# Substitutions in a minibinder against acyl carrier protein phosphodiesterase

The target is acyl carrier protein phosphodiesterase.

Target sequence: MNYLAHFHLAAVVADTVDHSRDEMLVGALLGDFVKGPLKGEWAEGLEAGIALHRRIDALTDTHPEVIALLEQLPADYRRYGGIMLDVCFDYCLTHQWGNFCSESLPDFTGQVYAVLADAEEHLPFKAKQQAQRLRQYDVLGSMHHWQTVTNMLARIGQRLRRENPLADSAEVLADYLPAIELHFLRLYPELMGSLRRG

Starting binder sequence: MRKSWSDLTDEELEFLLALNDLRNRFDDIVDEYADGDDEDDDEYYIYRLLDVLADSLHEAVTQVYQEIYEEAFRRKQ

Modelled complex:
Amino acid sequence: MNYLAHFHLAAVVADTVDHSRDEMLVGALLGDFVKGPLKGEWAEGLEAGIALHRRIDALTDTHPEVIALLEQLPADYRRYGGIMLDVCFDYCLTHQWGNFCSESLPDFTGQVYAVLADAEEHLPFKAKQQAQRLRQYDVLGSMHHWQTVTNMLARIGQRLRRENPLADSAEVLADYLPAIELHFLRLYPELMGSLRRG
Amino acid sequence: MRKSWSDLTDEELEFLLALNDLRNRFDDIVDEYADGDDEDDDEYYIYRLLDVLADSLHEAVTQVYQEIYEEAFRRKQ
């Protein structure tokens, strides 16, 4: 899953656990930046959010709906299909937002940005930079534009150290977008339900 | 009928998640050698070998997932 989905799912789980919603949301960001075993170095709610972020990605990457989509992609892209689909799923989520969240997208993203800003002084440097960029450009809200998907995949491809096809992958994804949305609508409710049960 | 995580035993699901972690950690190792601007031919050569293995690992892990979900589907019938 990508940024918007991780924040949304963290908020969904926060309603069912004895941890701060704010810490769960900060942990949803930290999951991309904190490496290695969780040893109690972070507050309990932050470590719960980091653990949840990791579980969301593992469950998504192993789901039959995602595996079926990867098989439909051209062979040259399949190894990177998880990255491609994660970004594309945020696009799908924005277009289906009212089905999955009672808060408007601007209200939800505004809450996330405020929580990250309040936690900013305690974030690792790279996480702080990312939190600032998300707010400055409204990256979460802008995911409803296909150009944002294109720009994000190109930027991810530039940051990977290995050679990869991500710079033009949004053009490939566009051919599969109806199938991706159909698979997302099957995957995302099951993911939400699984995470609420533990 | 659709295939789902709920069709898996706890042990099957834990196994899939462990394979996913292995695959992702292997990609991290490949990235450590993927310094394409280095003039060290040996390091670039090792990167090329690791990249071939990473492709094979991704395909093998995907096939294992398909086999486990097919077995889980057969149990439902």

All structures and binding changes described here come from a computational model's assessment of each variant, and none is measured.

## A34L

The first design places leucine at Ala34, a residue of binder helix 1 that rests against target Arg161 and Arg162. The predicted effect is negative. Leu34 touches Arg161 and hydrogen-bonds to it through its backbone, but leaves Arg162, whose salt bridge shifts from binder Asp31 to Asp51. Binder His58 also loses target Arg79. The larger side chain may disturb the fit around these arginines.

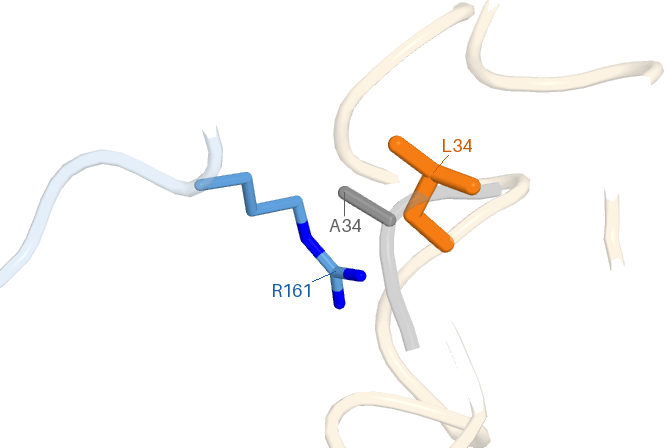
A34L beside target Arg161, with the old binder overlaid on the new pose, the old side chain gray, the new one orange and the target blue. In every panel, a dashed line is a polar contact in that particular model; the discussion ignores those that don't recur across predictions.

## D31W

Asp31 in binder helix 1 forms a salt bridge with target Arg162. With tryptophan there, the design comes out behind in the prediction, and the starting sequence remains the parent. Trp31 lies against target Leu160, while binder Asp51 takes over Arg162. Although other polar contacts appear, they apparently do not compensate for the original charge pair.

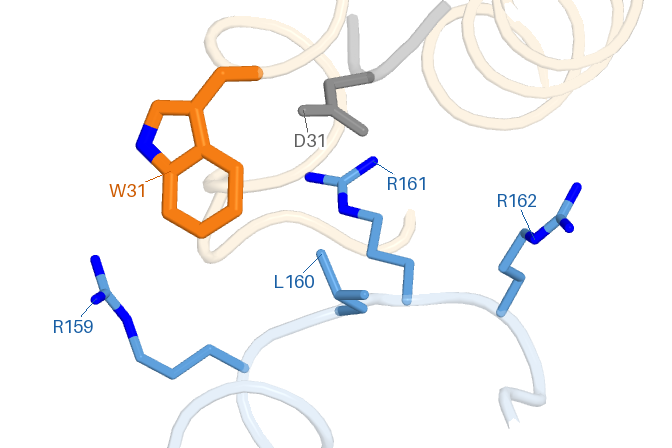
D31W with target Arg159, Leu160, Arg161 and Arg162.

## D55N

In binder helix 2, asparagine replaces Asp55, a salt-bridge partner of target Arg79. This design comes out ahead in the prediction and becomes the parent. Asn55 holds Arg79 through a hydrogen bond. Because binder Asp27 and Asp51 already pair with that arginine, a neutral amide may ease the crowding of negative charge while preserving a polar contact.

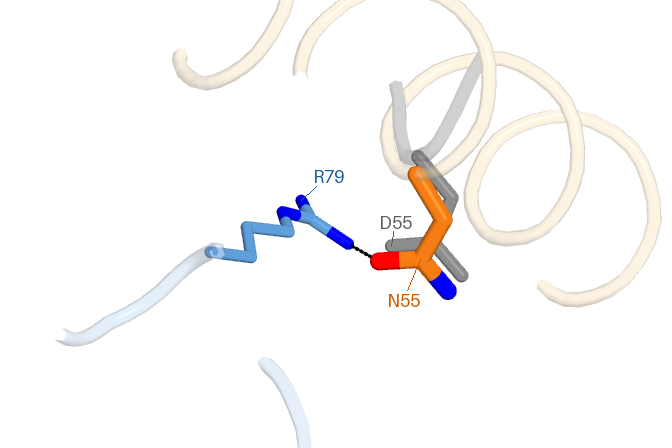
D55N beside target Arg79.

## D31N

The same acid-to-amide substitution is made at binder Asp31, which pairs with target Arg162. Here the predicted effect is negative. Asn31 retains a hydrogen bond to Arg162 but cannot form the salt bridge. Together with D31W, this suggests that the position needs its charge.

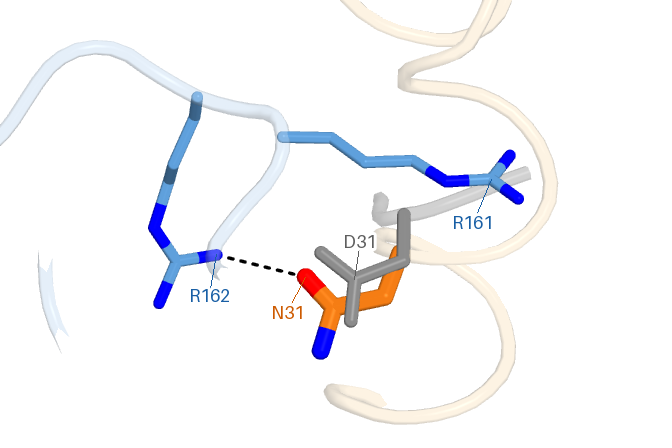
D31N with target Arg161 and Arg162.

## L16S

Leu16 in binder helix 1, which sits against target Thr62, becomes serine. The design falls behind the parent in the prediction. Ser16 hardly reaches Thr62, so the likely cost is the loss of nonpolar contact with the threonine.

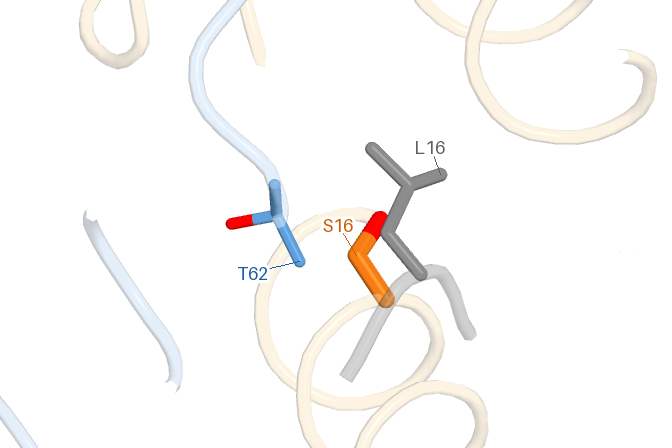
L16S beside target Thr62.

## D27N

Asparagine replaces Asp27, which links binder helix 1 to target Arg79 through a salt bridge. The predicted effect is negative. Asn27 only grazes Arg79. Unlike position 55, this site seems to depend on charge attraction to keep the arginine engaged.

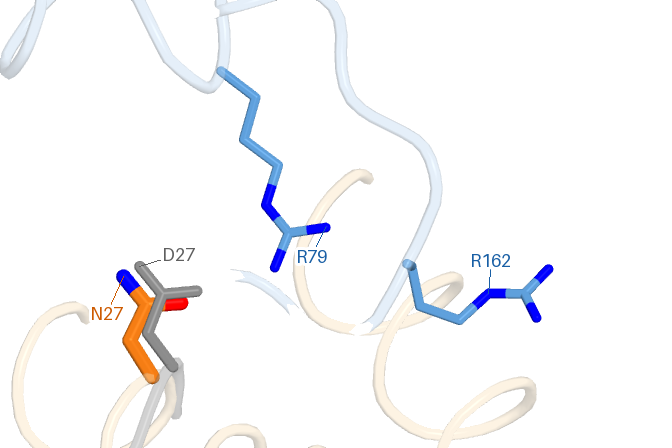
D27N with target Arg79 and Arg162.

## L16K

This design puts lysine at binder Leu16, the nonpolar neighbor of target Thr62. It comes out far behind in the prediction. The model finds no reliable binding arrangement, so new contacts cannot be assigned. A charge may be poorly tolerated where leucine covers the target surface, consistent with the nonpolar preference suggested by L16S.

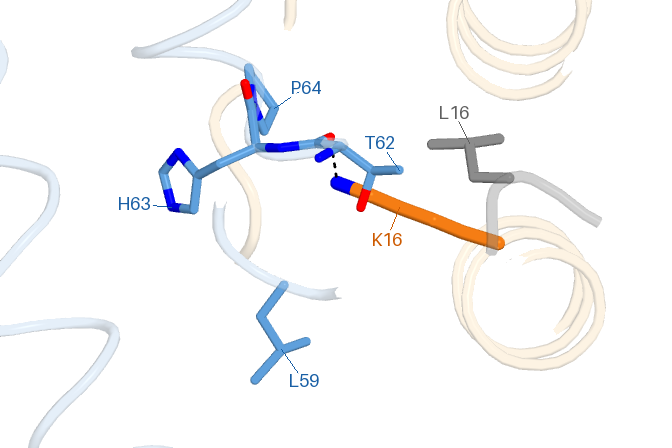
L16K with target Leu59, Thr62, His63 and Pro64.

## W5M

Methionine replaces Trp5 in the binder's N-terminal loop. The tryptophan touches target Leu59, His63, Glu190, Leu191 and Ser194, hydrogen-bonds to the Leu59 backbone, and bonds to Glu190 through its own backbone. The predicted effect is positive, and W5M joins D55N in the parent. Met5 keeps only the packing with Leu59 and His63. The reduced contacts do not explain the gain, though a flexible chain may settle here more easily than a rigid ring.

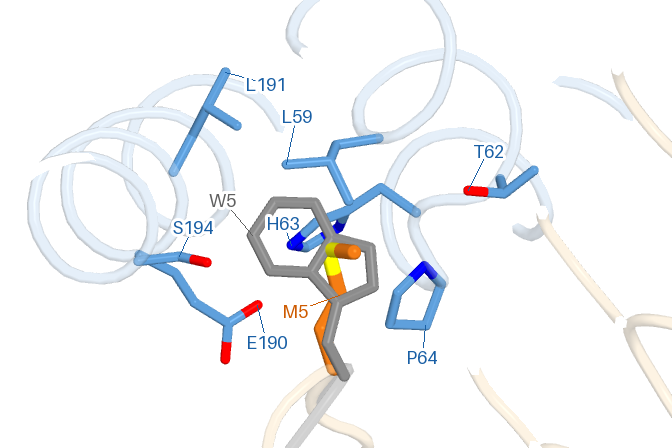
W5M with target Leu59, Thr62, His63, Pro64, Glu190, Leu191 and Ser194.

## R2K

Binder Arg2, in the same loop, lies against target Arg186 despite their like charges. Substituting lysine puts the design behind in the prediction. Lys2 keeps both the contact and the charge opposition, and binder Met5 gains a backbone hydrogen bond to target Glu190. These contacts leave the decline unexplained.

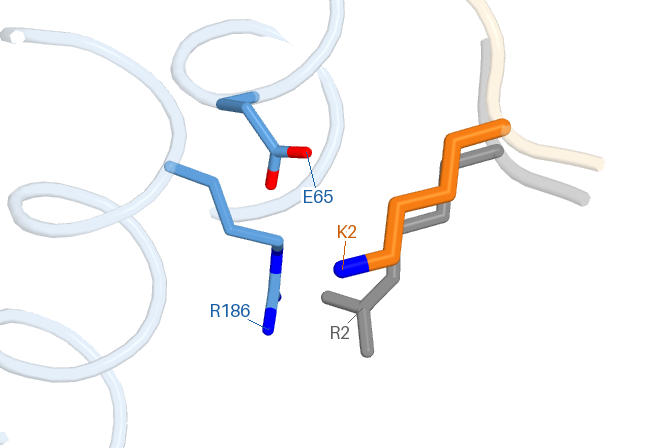
R2K with target Glu65 and Arg186.

## N55E

Binder Asn55, hydrogen-bonded to target Arg79, becomes glutamate. The substitution has a negative predicted effect. Glu55 lies along Arg79 and restores a salt bridge, but binder Tyr47 loses a hydrogen bond to the backbone of target Glu163. Both acids thus trail asparagine, supporting the inference that additional negative charge is unhelpful here.

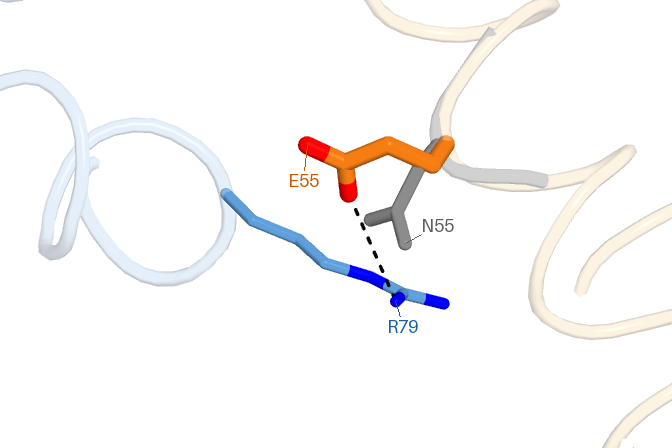
N55E beside target Arg79.

## R2H

Histidine replaces binder Arg2 next to the positively charged target Arg186. The predicted effect is neutral, and the parent keeps arginine. His2 maintains the contact without the close approach of like charges, which suggests that this repulsion is not a major limitation.

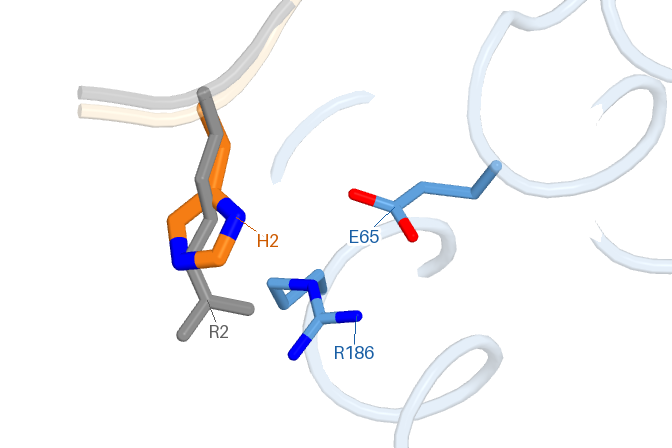
R2H with target Glu65 and Arg186.

## M5Y

Binder Met5, in contact with target Leu59 and His63, becomes tyrosine. The predicted effect is strongly negative. Tyr5 keeps those neighbors and adds target Glu190, so the contacts do not account for the drop. As with tryptophan, a rigid aromatic side chain may fit less well than methionine.

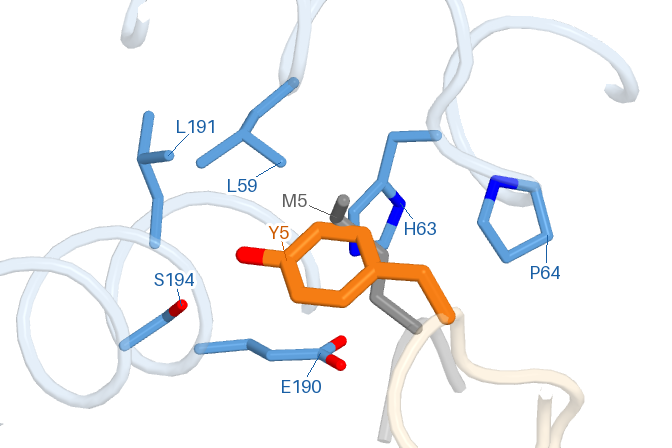
M5Y with target Leu59, His63, Pro64, Glu190, Leu191 and Ser194.

## N55Y

Tyrosine takes the place of binder Asn55, the hydrogen-bond partner of target Arg79. In the prediction, this design comes out behind. Tyr55 leans on Arg79 without the hydrogen bond. Despite new contacts elsewhere, binder Asp27 and Asp31 lose their salt bridges to target Arg79 and Arg162, and binder Tyr47 loses its bond to target Glu163. The bulky ring probably displaces this polar network.

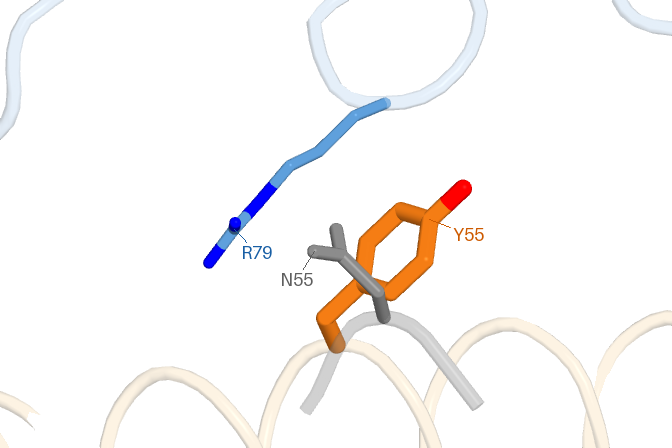
N55Y beside target Arg79.

## Y65M

Tyr65 in binder helix 2, which rests on target Thr62 and Ile67, becomes methionine. The design comes out ahead in the prediction and is the new parent. Met65 keeps the same partners, while hydrogen bonds form between the binder's Met5 backbone and target Glu190, and between binder Arg23 and the target's Asp61 backbone. A slimmer nonpolar side chain may let the binder seat more closely.

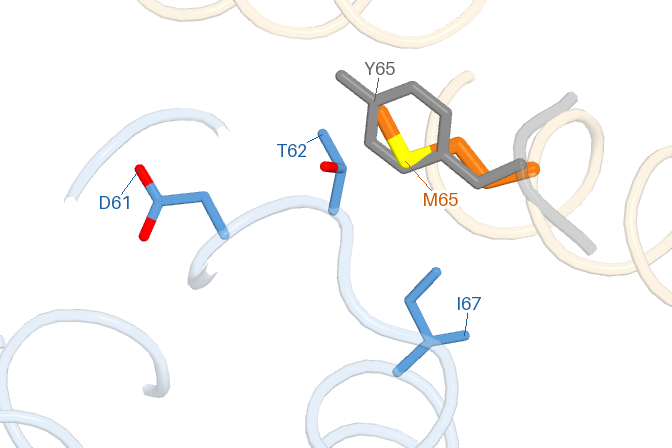
Y65M with target Asp61, Thr62 and Ile67.

## L17F

Phenylalanine replaces Leu17, which contacts target Ala58 from binder helix 1. The design is about level with the parent in the prediction and is not carried forward. Phe17 also reaches target Leu59, and binder Asn20 gains a hydrogen bond to target Asp61. The site appears to accept a larger hydrophobic group without benefiting from it.

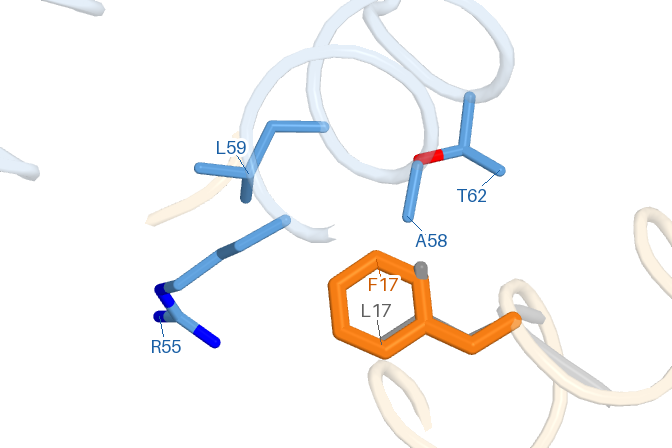
L17F with target Arg55, Ala58, Leu59 and Thr62.

## H58T

His58 in binder helix 2, lying against target Arg79, becomes threonine. The predicted effect is negative. Thr58 still touches Arg79, but binder Arg23 loses its bond to the backbone of target Asp61. The shorter, branched side chain may support the binding arrangement less well.

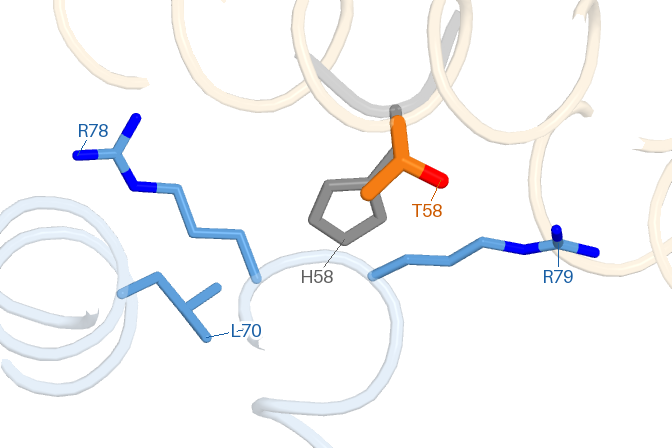
H58T with target Leu70, Arg78 and Arg79.

## W5M+D55N+Y65M

The best design combines W5M+D55N+Y65M. It comes out far ahead of the starting binder in the prediction, and its interface is modelled with confidence.

Final binder sequence: MRKSMSDLTDEELEFLLALNDLRNRFDDIVDEYADGDDEDDDEYYIYRLLDVLANSLHEAVTQVMQEIYEEAFRRKQ

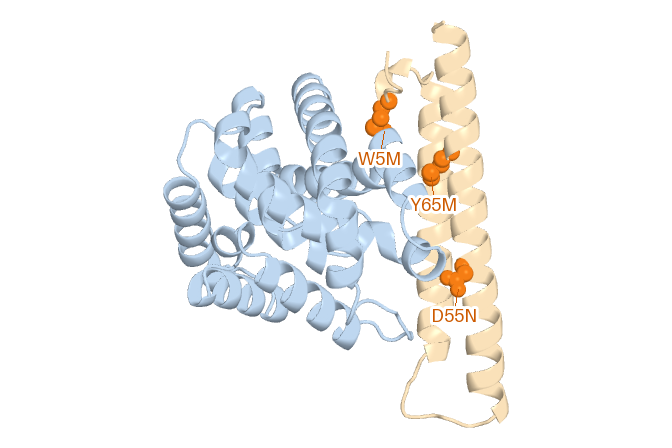
The final complex, with the target pale blue, the binder pale orange and the substituted side chains as orange spheres.

## What the predictions favor

Opposite the target's basic patch, the predictions favor aspartates at binder positions 27 and 31, which pair with target Arg79 and Arg162, and a compact, neutral hydrogen-bonding residue at position 55. Binder Asp35 and Asp51 add salt bridges to target Arg161 and Arg79, although neither is varied. Nearby, binder Ala34 is preferred over leucine and His58 over threonine.

Along the target stretch from Ala58 to Ile67, the predictions favor nonpolar side chains: methionine at binder positions 5 and 65, leucine at 16, and either leucine or phenylalanine at 17. Binder Arg23, Gln66 and Tyr69 supply hydrogen bonds around this region, but their individual value is untested.

The changes to avoid in the binder, according to the predictions, are neutralizing Asp27 or Asp31, placing an acid or a large ring at 55, putting a polar or charged residue at 16, and using tryptophan or tyrosine at 5 or lysine at 2. Additional contacts alone do not reliably improve predicted binding.